# Nanobody recognition of a PRC-barrel domain-containing protein

The target is a PRC-barrel domain-containing protein from Actinoplanes solisilvae.

Target sequence: MRLTEIDGRRVMAAGTAVTVGRVAGVVIDPRQGIVVALRVKGAPSGDTLRWADVSGIGADAVMVASPDAVGEAVDRTAEILGTKHEFVGKRLLTDTGSDLGLVIDVAFDEQDGAVTALHTEDGRIGDADLIGCGSYGVVVRRHA

Starting nanobody, numbered sequentially along the chain: EVQLVESGGGLVQAGGSLRLSCVASGITVGSSTLAWYRQPPGNERDWVATISKRGTYYADSVKGRFTVSRDNAKNTLYLQMNSLEPEDTATYYCWDYKSDIWGQGTLVTVSS

The two are predicted to dock like this:
Amino acid sequence: MRLTEIDGRRVMAAGTAVTVGRVAGVVIDPRQGIVVALRVKGAPSGDTLRWADVSGIGADAVMVASPDAVGEAVDRTAEILGTKHEFVGKRLLTDTGSDLGLVIDVAFDEQDGAVTALHTEDGRIGDADLIGCGSYGVVVRRHA
Amino acid sequence: EVQLVESGGGLVQAGGSLRLSCVASGITVGSSTLAWYRQPPGNERDWVATISKRGTYYADSVKGRFTVSRDNAKNTLYLQMNSLEPEDTATYYCWDYKSDIWGQGTLVTVSS
Repeated sequence: MRLTEIDGRRVMAAGTAVTVGRVAGVVIDPRQGIVVALRVKGAPSGDTLRWADVSGIGADAVMVASPDAVGEAVDRTAEILGTKHEFVGKRLLTDTGSDLGLVIDVAFDEQDGAVTALHTEDGRIGDADLIGCGSYGVVVRRHA
Repeated sequence: EVQLVESGGGLVQAGGSLRLSCVASGITVGSSTLAWYRQPPGNERDWVATISKRGTYYADSVKGRFTVSRDNAKNTLYLQMNSLEPEDTATYYCWDYKSDIWGQGTLVTVSS
């Protein structure tokens, strides 16, 4: 799953088929290399959906048990949102100082939340561990 | 349904070692994203380490001293803690990413 594939997808409550809102972004914890939440627009209950509260992801919708699954950002998610946390539009750097290009997309595993690749203008970087994300760039460690 | 049970905590002198275990049921440890967190007395719960199918990740404060691993046959997550410091004193929790379930914790006390 890529960030650009899930962006704009409907968020729907399974039991009532009610549209809660739409995905407006993905929150990644760069220290753990995992997706922790989705940003949601158009929901009356808040703007954040914890990954644990996603009941299913289909091609057309992200499913939740109830509209109350979308709420305020708390704990680690709120901390991340207060930083320069966005990946797309930043330079991709190795921990040895090589610039691998401009990040245009991020791939993640929808089953376990793991960030699996960074897409740059020049290609896909899938053989690297996420180290950090700051104002200038996203830092990775390449595998041997 | 999902249950996580930590064990292996205790009292240890600074410079010592401990190995924590987290026995899981209701999930398959080998295909799960799992983490260790710790709560020092009177403080908030802090992230320690994560293991996923992509790799292992550590907080800066424990990097080089702690190692997270798993035994898929025993469905168990481990935290090997070496070169323990008094600042490592905390209740240690196992956490499952997908279910957002926590164990009940195991206390580690490091004396100077």

All structures and outcomes here are computed predictions, untested by experiment.

1. The first design combines the binder replacements Ser31Gly and Tyr97Phe. Ser31 in CDR1 grazes target Asp112, while Tyr97 in CDR3 lies against target Ile34, Val35, Trp51, Asp112 and Gly113, hydrogen bonding to Trp51 and the Val35 backbone. The resulting complex is likely looser than the starting one, which remains the baseline. No reliable pose emerges. Phenylalanine lacks tyrosine's hydroxyl, a possible cause, although the two replacements are not separated here.

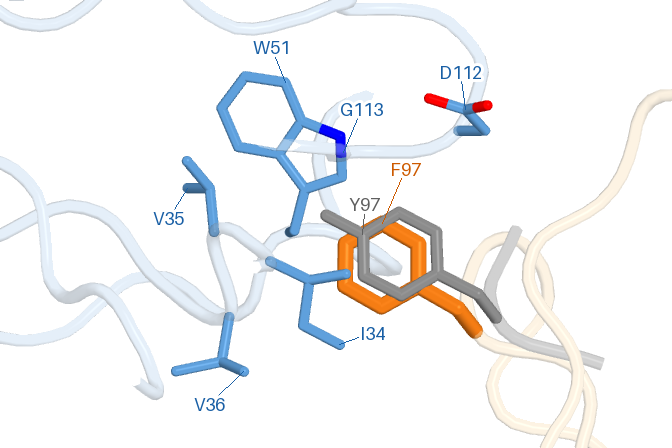
Tyr97Phe near target Ile34, Val35 and Trp51, with the old side chain gray, the new one orange and target residues blue. Here and below, any dashes link polar atoms that lie close in one sampled model; the text goes by what most predictions agree on, which may be fewer bonds.

2. Tyr57Arg accompanies Tyr97His. Tyr57 in CDR2 rests on target Gln32 and Gly33, and Tyr97 fills the site beside target Ile34 and Trp51. The interface after these replacements is plausibly far more stable, and both enter the baseline. Arg57 retains the Gln32 contact and forms a salt bridge with target Asp129. His97 still meets Ile34 and Trp51 and hydrogen bonds to the target backbone at Val35 and Asp112, though binder Thr33 loses its bond to the Asp112 backbone. The charge pair, the compact polar ring or both may explain the gain.

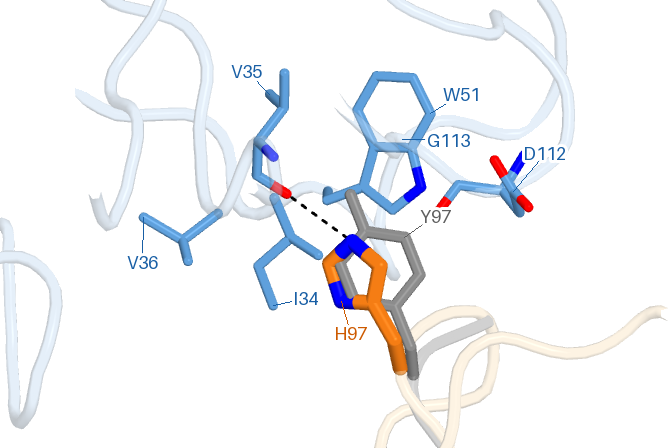
Tyr97His among target Ile34, Val35, Trp51 and Asp112.

3. Ala35Arg is paired with Arg54Glu. Ala35 in CDR1 brushes target Gln32, and Arg54 in CDR2 contacts target Thr116 and hydrogen bonds to its backbone and that of Gly126. What the pair produces is much weaker predicted binding, so the baseline stands. The binder cannot be placed with confidence. Glutamate cannot donate arginine's hydrogen bonds, and a long side chain at 35 may crowd the interface.

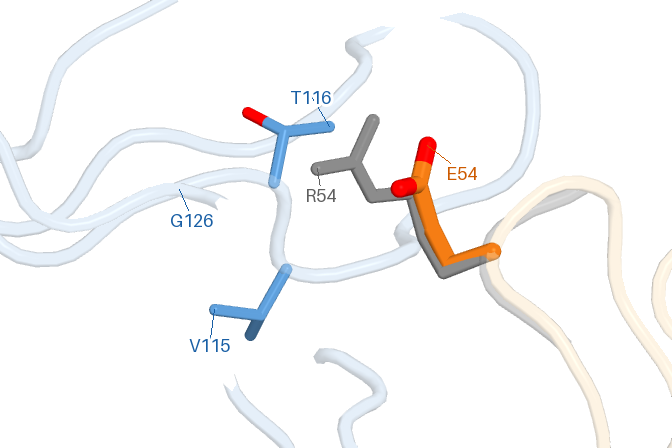
Arg54Glu, laid onto the earlier design's pose, near target Val115, Thr116 and Gly126.

4. Thr50Ser and Arg57Gly shorten two CDR2 side chains. Both originals touch target Gln32, Thr50 with a hydrogen bond, and Arg57 also pairs with target Asp129. The complex is likely far looser than with the baseline, and neither is kept. Ser50 preserves the hydrogen bond but not the packing, Gly57 makes no lasting contact, and binder His97 loses its bond to target Asp112. Thinner coverage of Gln32 and its surroundings is a probable cost.

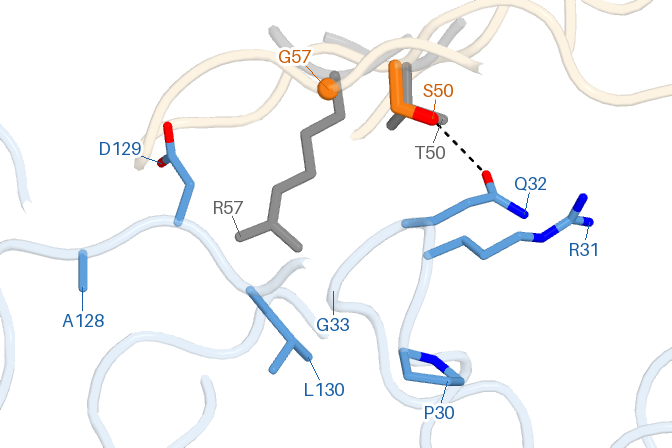
Arg57Gly and Thr50Ser near target Arg31, Gln32 and Asp129.

5. This design carries Arg57Asn, Trp95Met and Lys98Tyr. Arg57 contacts target Gln32 and Asp129. In CDR3, Trp95 leans on target Ile34 and Arg76, and Lys98 skims target Trp51, Ala52, Val54 and Gln111. The interface is plausibly far less stable, leaving the baseline unchanged. No dependable pose is found. Giving up the broad tryptophan ring could matter, but three simultaneous changes allow no verdict on any one.

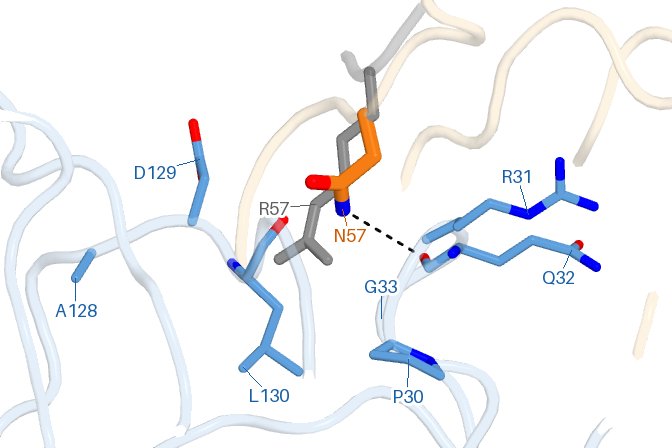
Arg57Asn near target Arg31, Gln32, Asp129 and Leu130.

6. Arg57Glu comes with Trp95Tyr, altering the partners of target Asp129 and Ile34, respectively. The predicted result is much weaker binding, and the design is set aside. Glu57 still touches target Gln32 but brings its negative charge close to Asp129, while Tyr95 holds no consistent contact. Repulsion and lost packing probably outweigh the contacts gained by binder Thr33 and Lys53.

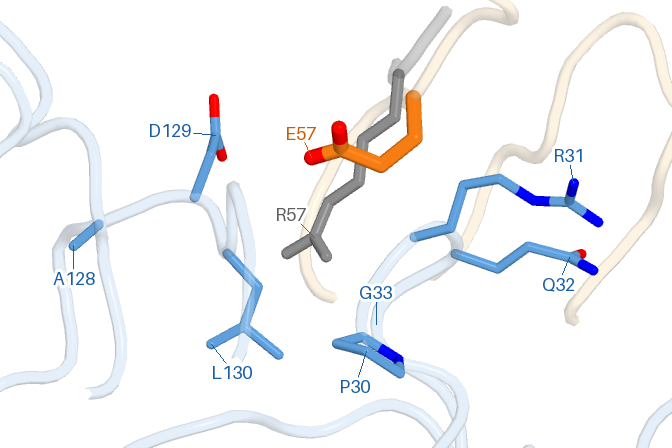
Arg57Glu near target Gln32 and Asp129.

7. Arg57Asn is made alone, at the residue that touches target Gln32 and forms the salt bridge with Asp129. The complex is likely tighter than with the baseline, and Asn57 is carried forward. It stays against Gln32 and hydrogen bonds to the target backbone at Arg31 and Leu130. A short amide, able to donate and accept, apparently suits this site better than a flexible cation, even though binder Arg54 and His97 each lose a backbone bond. The setback in design 5 therefore probably involves its CDR3 replacements.

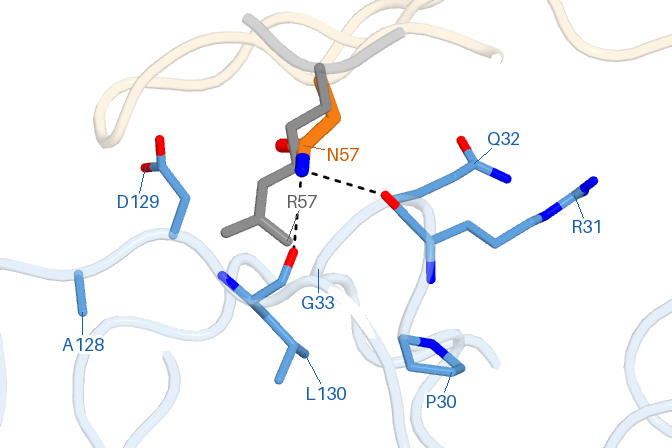
Arg57Asn beside target Arg31, Gln32 and Leu130.

8. Ala35Asp is combined with His97Asn. Ala35 lies at the edge of target Gln32, and His97 sits against target Ile34 and Trp51 while bonding to the Val35 backbone. The interface is plausibly far less stable, and the baseline is retained. The pose becomes uncertain. Asparagine offers polarity without a ring for packing, and aspartate may put a charge where little water can reach it.

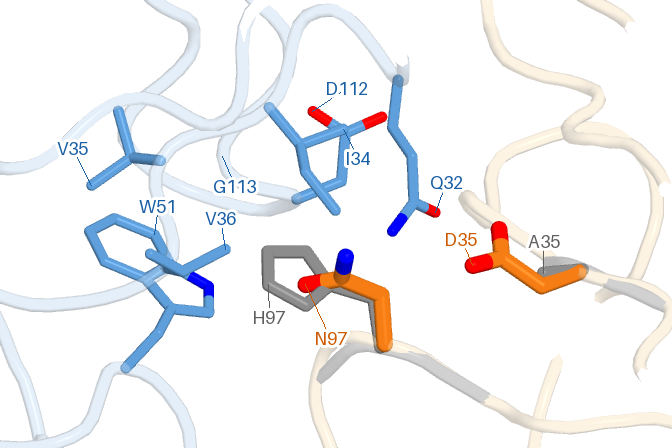
His97Asn and Ala35Asp, laid onto the earlier design's pose, near target Gln32, Ile34 and Trp51.

9. Asp100Gly changes the CDR3 residue that forms a salt bridge with target Arg50. What it produces is much weaker predicted binding, so Asp100 stays. Gly100 only grazes target Ala52, and binder Lys98 loses its hydrogen bond to the backbone of target Val54. This single replacement suggests that the charge pair is important, though glycine's flexibility may also unsettle the loop.

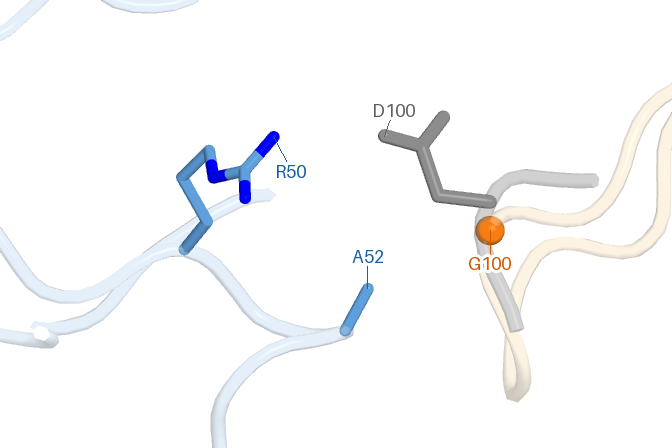
Asp100Gly near target Arg50 and Ala52.

10. Ser31Asp, Thr33Ala and His97Phe are made together. Ser31 brushes target Asp112, Thr33 in CDR1 touches and hydrogen bonds to it, and His97 contacts target Ile34, Val35 and Trp51. The complex is likely far looser than with the baseline, and none is adopted. No convincing pose remains. Two hydrogen-bonding side chains disappear and an acid is added near Asp112, any of which could contribute.

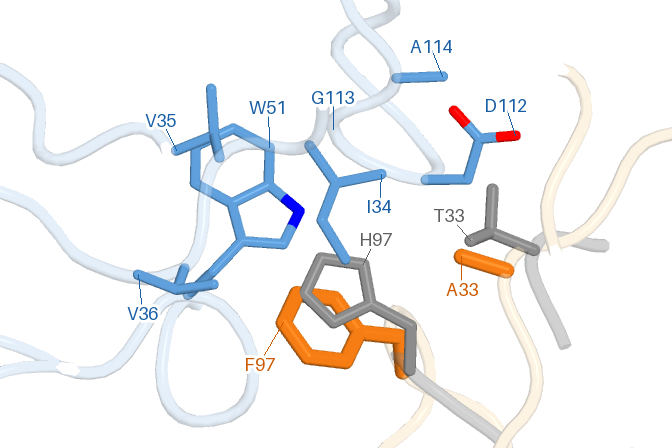
His97Phe and Thr33Ala near target Ile34, Trp51 and Asp112.

11. Lys53Leu joins Asn57Glu in CDR2. Lys53 forms a salt bridge with target Asp109, and Asn57 bonds to the target backbone at Arg31 and Leu130. The interface is plausibly far less stable, and the baseline holds. Leu53 rests on target Asp112 and bonds to it through its own backbone, while Glu57 presses against target Asp129. Losing an attractive charge pair while adding a repulsive one is the likely reason.

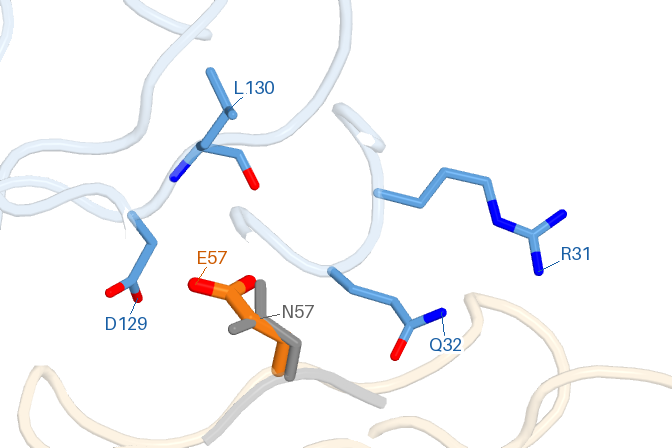
Asn57Glu near target Arg31, Asp129 and Leu130.

12. Thr50Met and Asn57Gln lengthen two side chains that contact target Gln32, the first hydrogen bonded to it and the second to the nearby target backbone. The pair is expected to give much weaker binding and is dropped. The model settles on no clear pose. Methionine lacks the hydroxyl, and glutamine's extra carbon may carry the amide past its partners, but their effects cannot be separated.

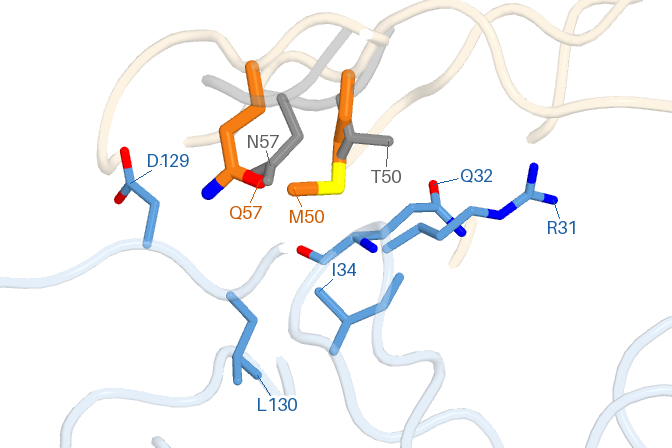
Asn57Gln and Thr50Met near target Arg31, Gln32 and Leu130.

13. Lys98Arg exchanges one cation for another at a residue hydrogen bonded to the backbone of target Val54. The complex is likely about as tight as with the baseline, which keeps Lys98. Arg98 bonds to the target backbone at Trp51 and Gln111 as well as Val54. These added contacts bring no evident gain, and the structure does not show why.

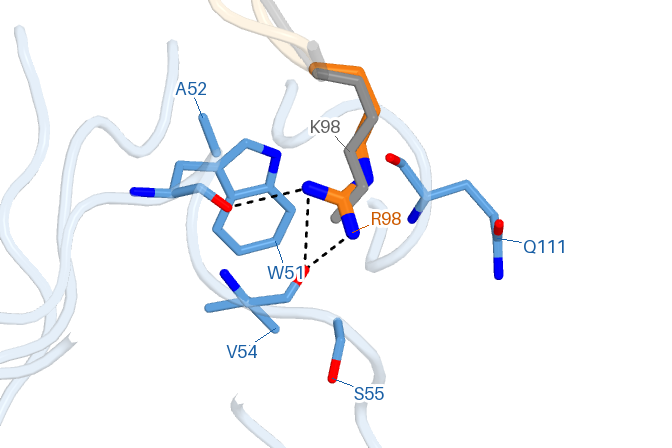
Lys98Arg near target Trp51, Val54 and Gln111.

14. Ser31Asp and His97Phe now accompany Thr33Pro. Ser31 and Thr33 face target Asp112, and His97 adjoins target Ile34, Val35 and Trp51. The interface is plausibly far less stable, so the baseline is unchanged. No trustworthy pose is obtained. Proline, like alanine in design 10, removes the hydroxyl at 33, but the two shared replacements could equally account for both results.

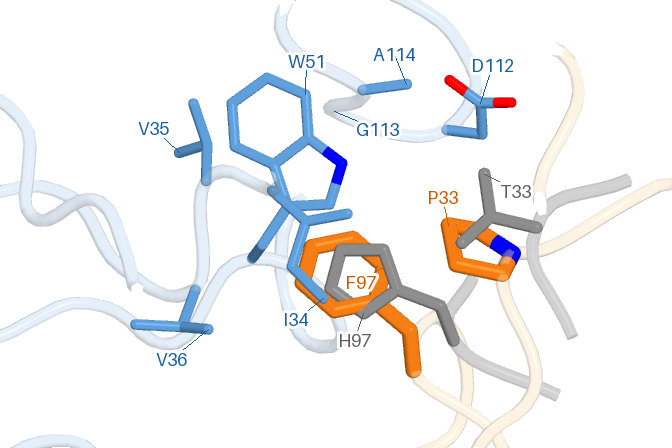
His97Phe and Thr33Pro near target Ile34, Trp51 and Asp112.

15. Lys53Asp and Asp100His alter the residues that form salt bridges with target Asp109 and Arg50, respectively. What they produce is much weaker predicted binding, and neither is retained. The binder's placement is unresolved. Both charge pairs are presumably lost, and Asp53 would face an acidic target loop.

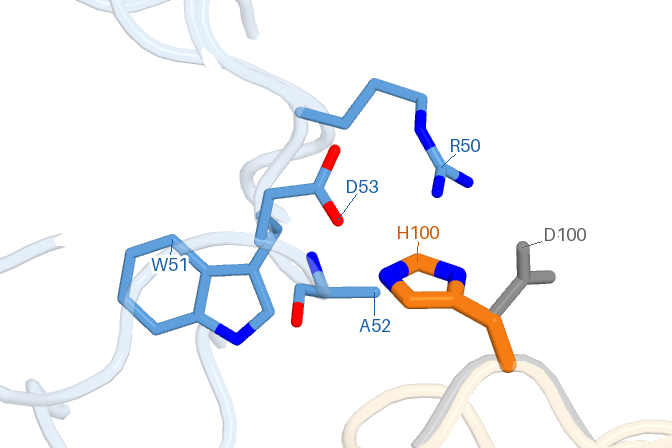
Asp100His, laid onto the earlier design's pose, near target Arg50, Trp51 and Ala52.

16. Ser99Trp and Asp100Phe place two aromatic residues in CDR3. Ser99 lightly touches target Ala52, and Asp100 pairs with target Arg50. The complex is likely far looser than with the baseline, which stays in place. No pose is well supported. As in designs 9 and 15, the missing acid at 100 offers an explanation, though added bulk may contribute.

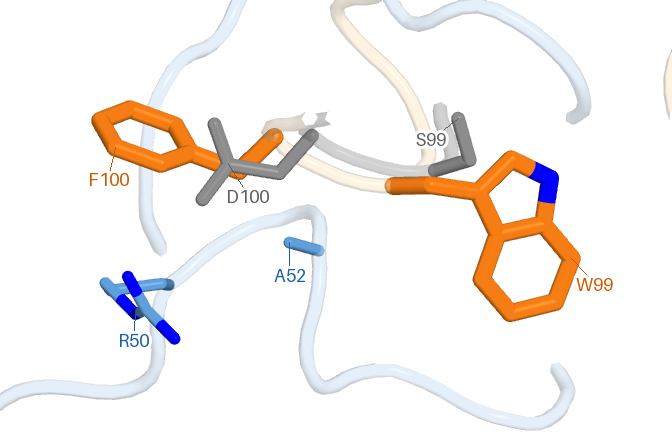
Asp100Phe and Ser99Trp near target Arg50 and Ala52.

17. Asn57Glu is made alone, at the amide that touches target Gln32 and bonds to the backbone of Arg31 and Leu130. The interface is plausibly far less stable, and Asn57 remains. Glu57 loses both bonds and lies against the like charge of target Asp129. This replacement is thus harmful by itself in the model, and probably contributes to the losses in designs 6 and 11.

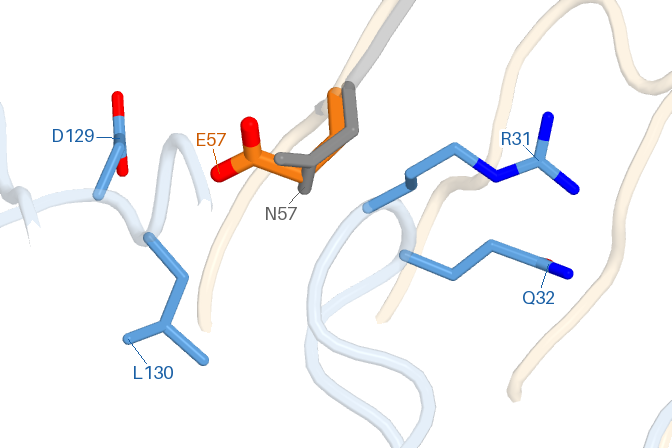
Asn57Glu beside target Arg31, Gln32, Asp129 and Leu130.

18. Ser31Gly, Ser32Gln and Thr33Ser revise CDR1. Both serines graze target Asp112, and Thr33 touches and hydrogen bonds to it. What the three produce is tighter predicted binding, and all enter the baseline. Gly31 and Gln32 brush target Gln111 and Asp112, while Ser33 lies against Asp112 and bonds to its backbone. Binder Lys53 gains hydrogen bonds to both target residues. The loops may fit together better, but no single replacement can be credited.

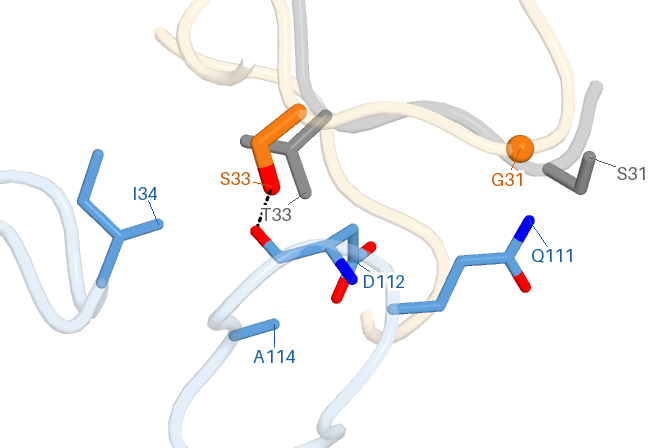
Thr33Ser and Ser31Gly near target Gln111 and Asp112.

Design 18 is the best overall, with a confidently modelled interface and far tighter predicted binding than the start. It carries Ser31Gly, Ser32Gln, Thr33Ser, Tyr57Asn and Tyr97His.

Final sequence: EVQLVESGGGLVQAGGSLRLSCVASGITVGGQSLAWYRQPPGNERDWVATISKRGTNYADSVKGRFTVSRDNAKNTLYLQMNSLEPEDTATYYCWDHKSDIWGQGTLVTVSS

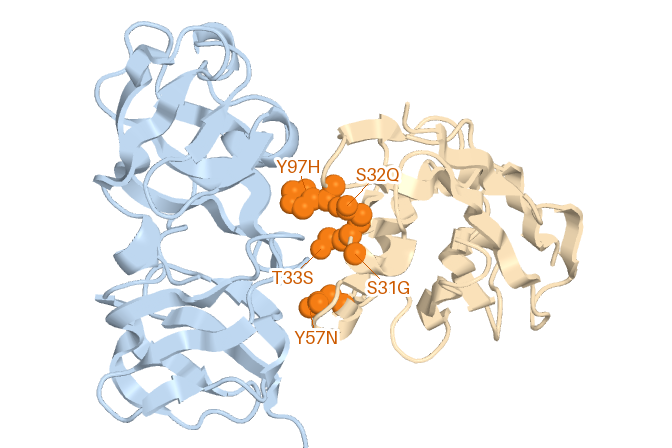
The final complex, with the target pale blue, the binder pale orange and side chains that differ from the start as orange spheres.

For this target, the predictions favor a short, neutral amide at binder position 57, reaching the target backbone at Arg31 and Leu130, and an acid at 100 opposite target Arg50. These preferences rest on single replacements, as does the tolerance of lysine or arginine at 98.

Combined replacements suggest histidine at 97 and tryptophan at 95 against target Ile34, a small hydroxyl at 33 beside target Asp112, and alanine at 35. They also support lysine at 53 for target Asp109, and arginine at 54, which pairs with target Asp129 in the final model. Binder Thr50 and the untested framework residues Tyr37 and Trp47 hydrogen bond to target Gln32.

The predictions argue most clearly against glutamate at 57 and against removing the acid at 100. Acids at 31, 53 or 54, charges at 35 and phenylalanine at 97 appear only in designs that fare worse, always with other changes, and are best treated with caution.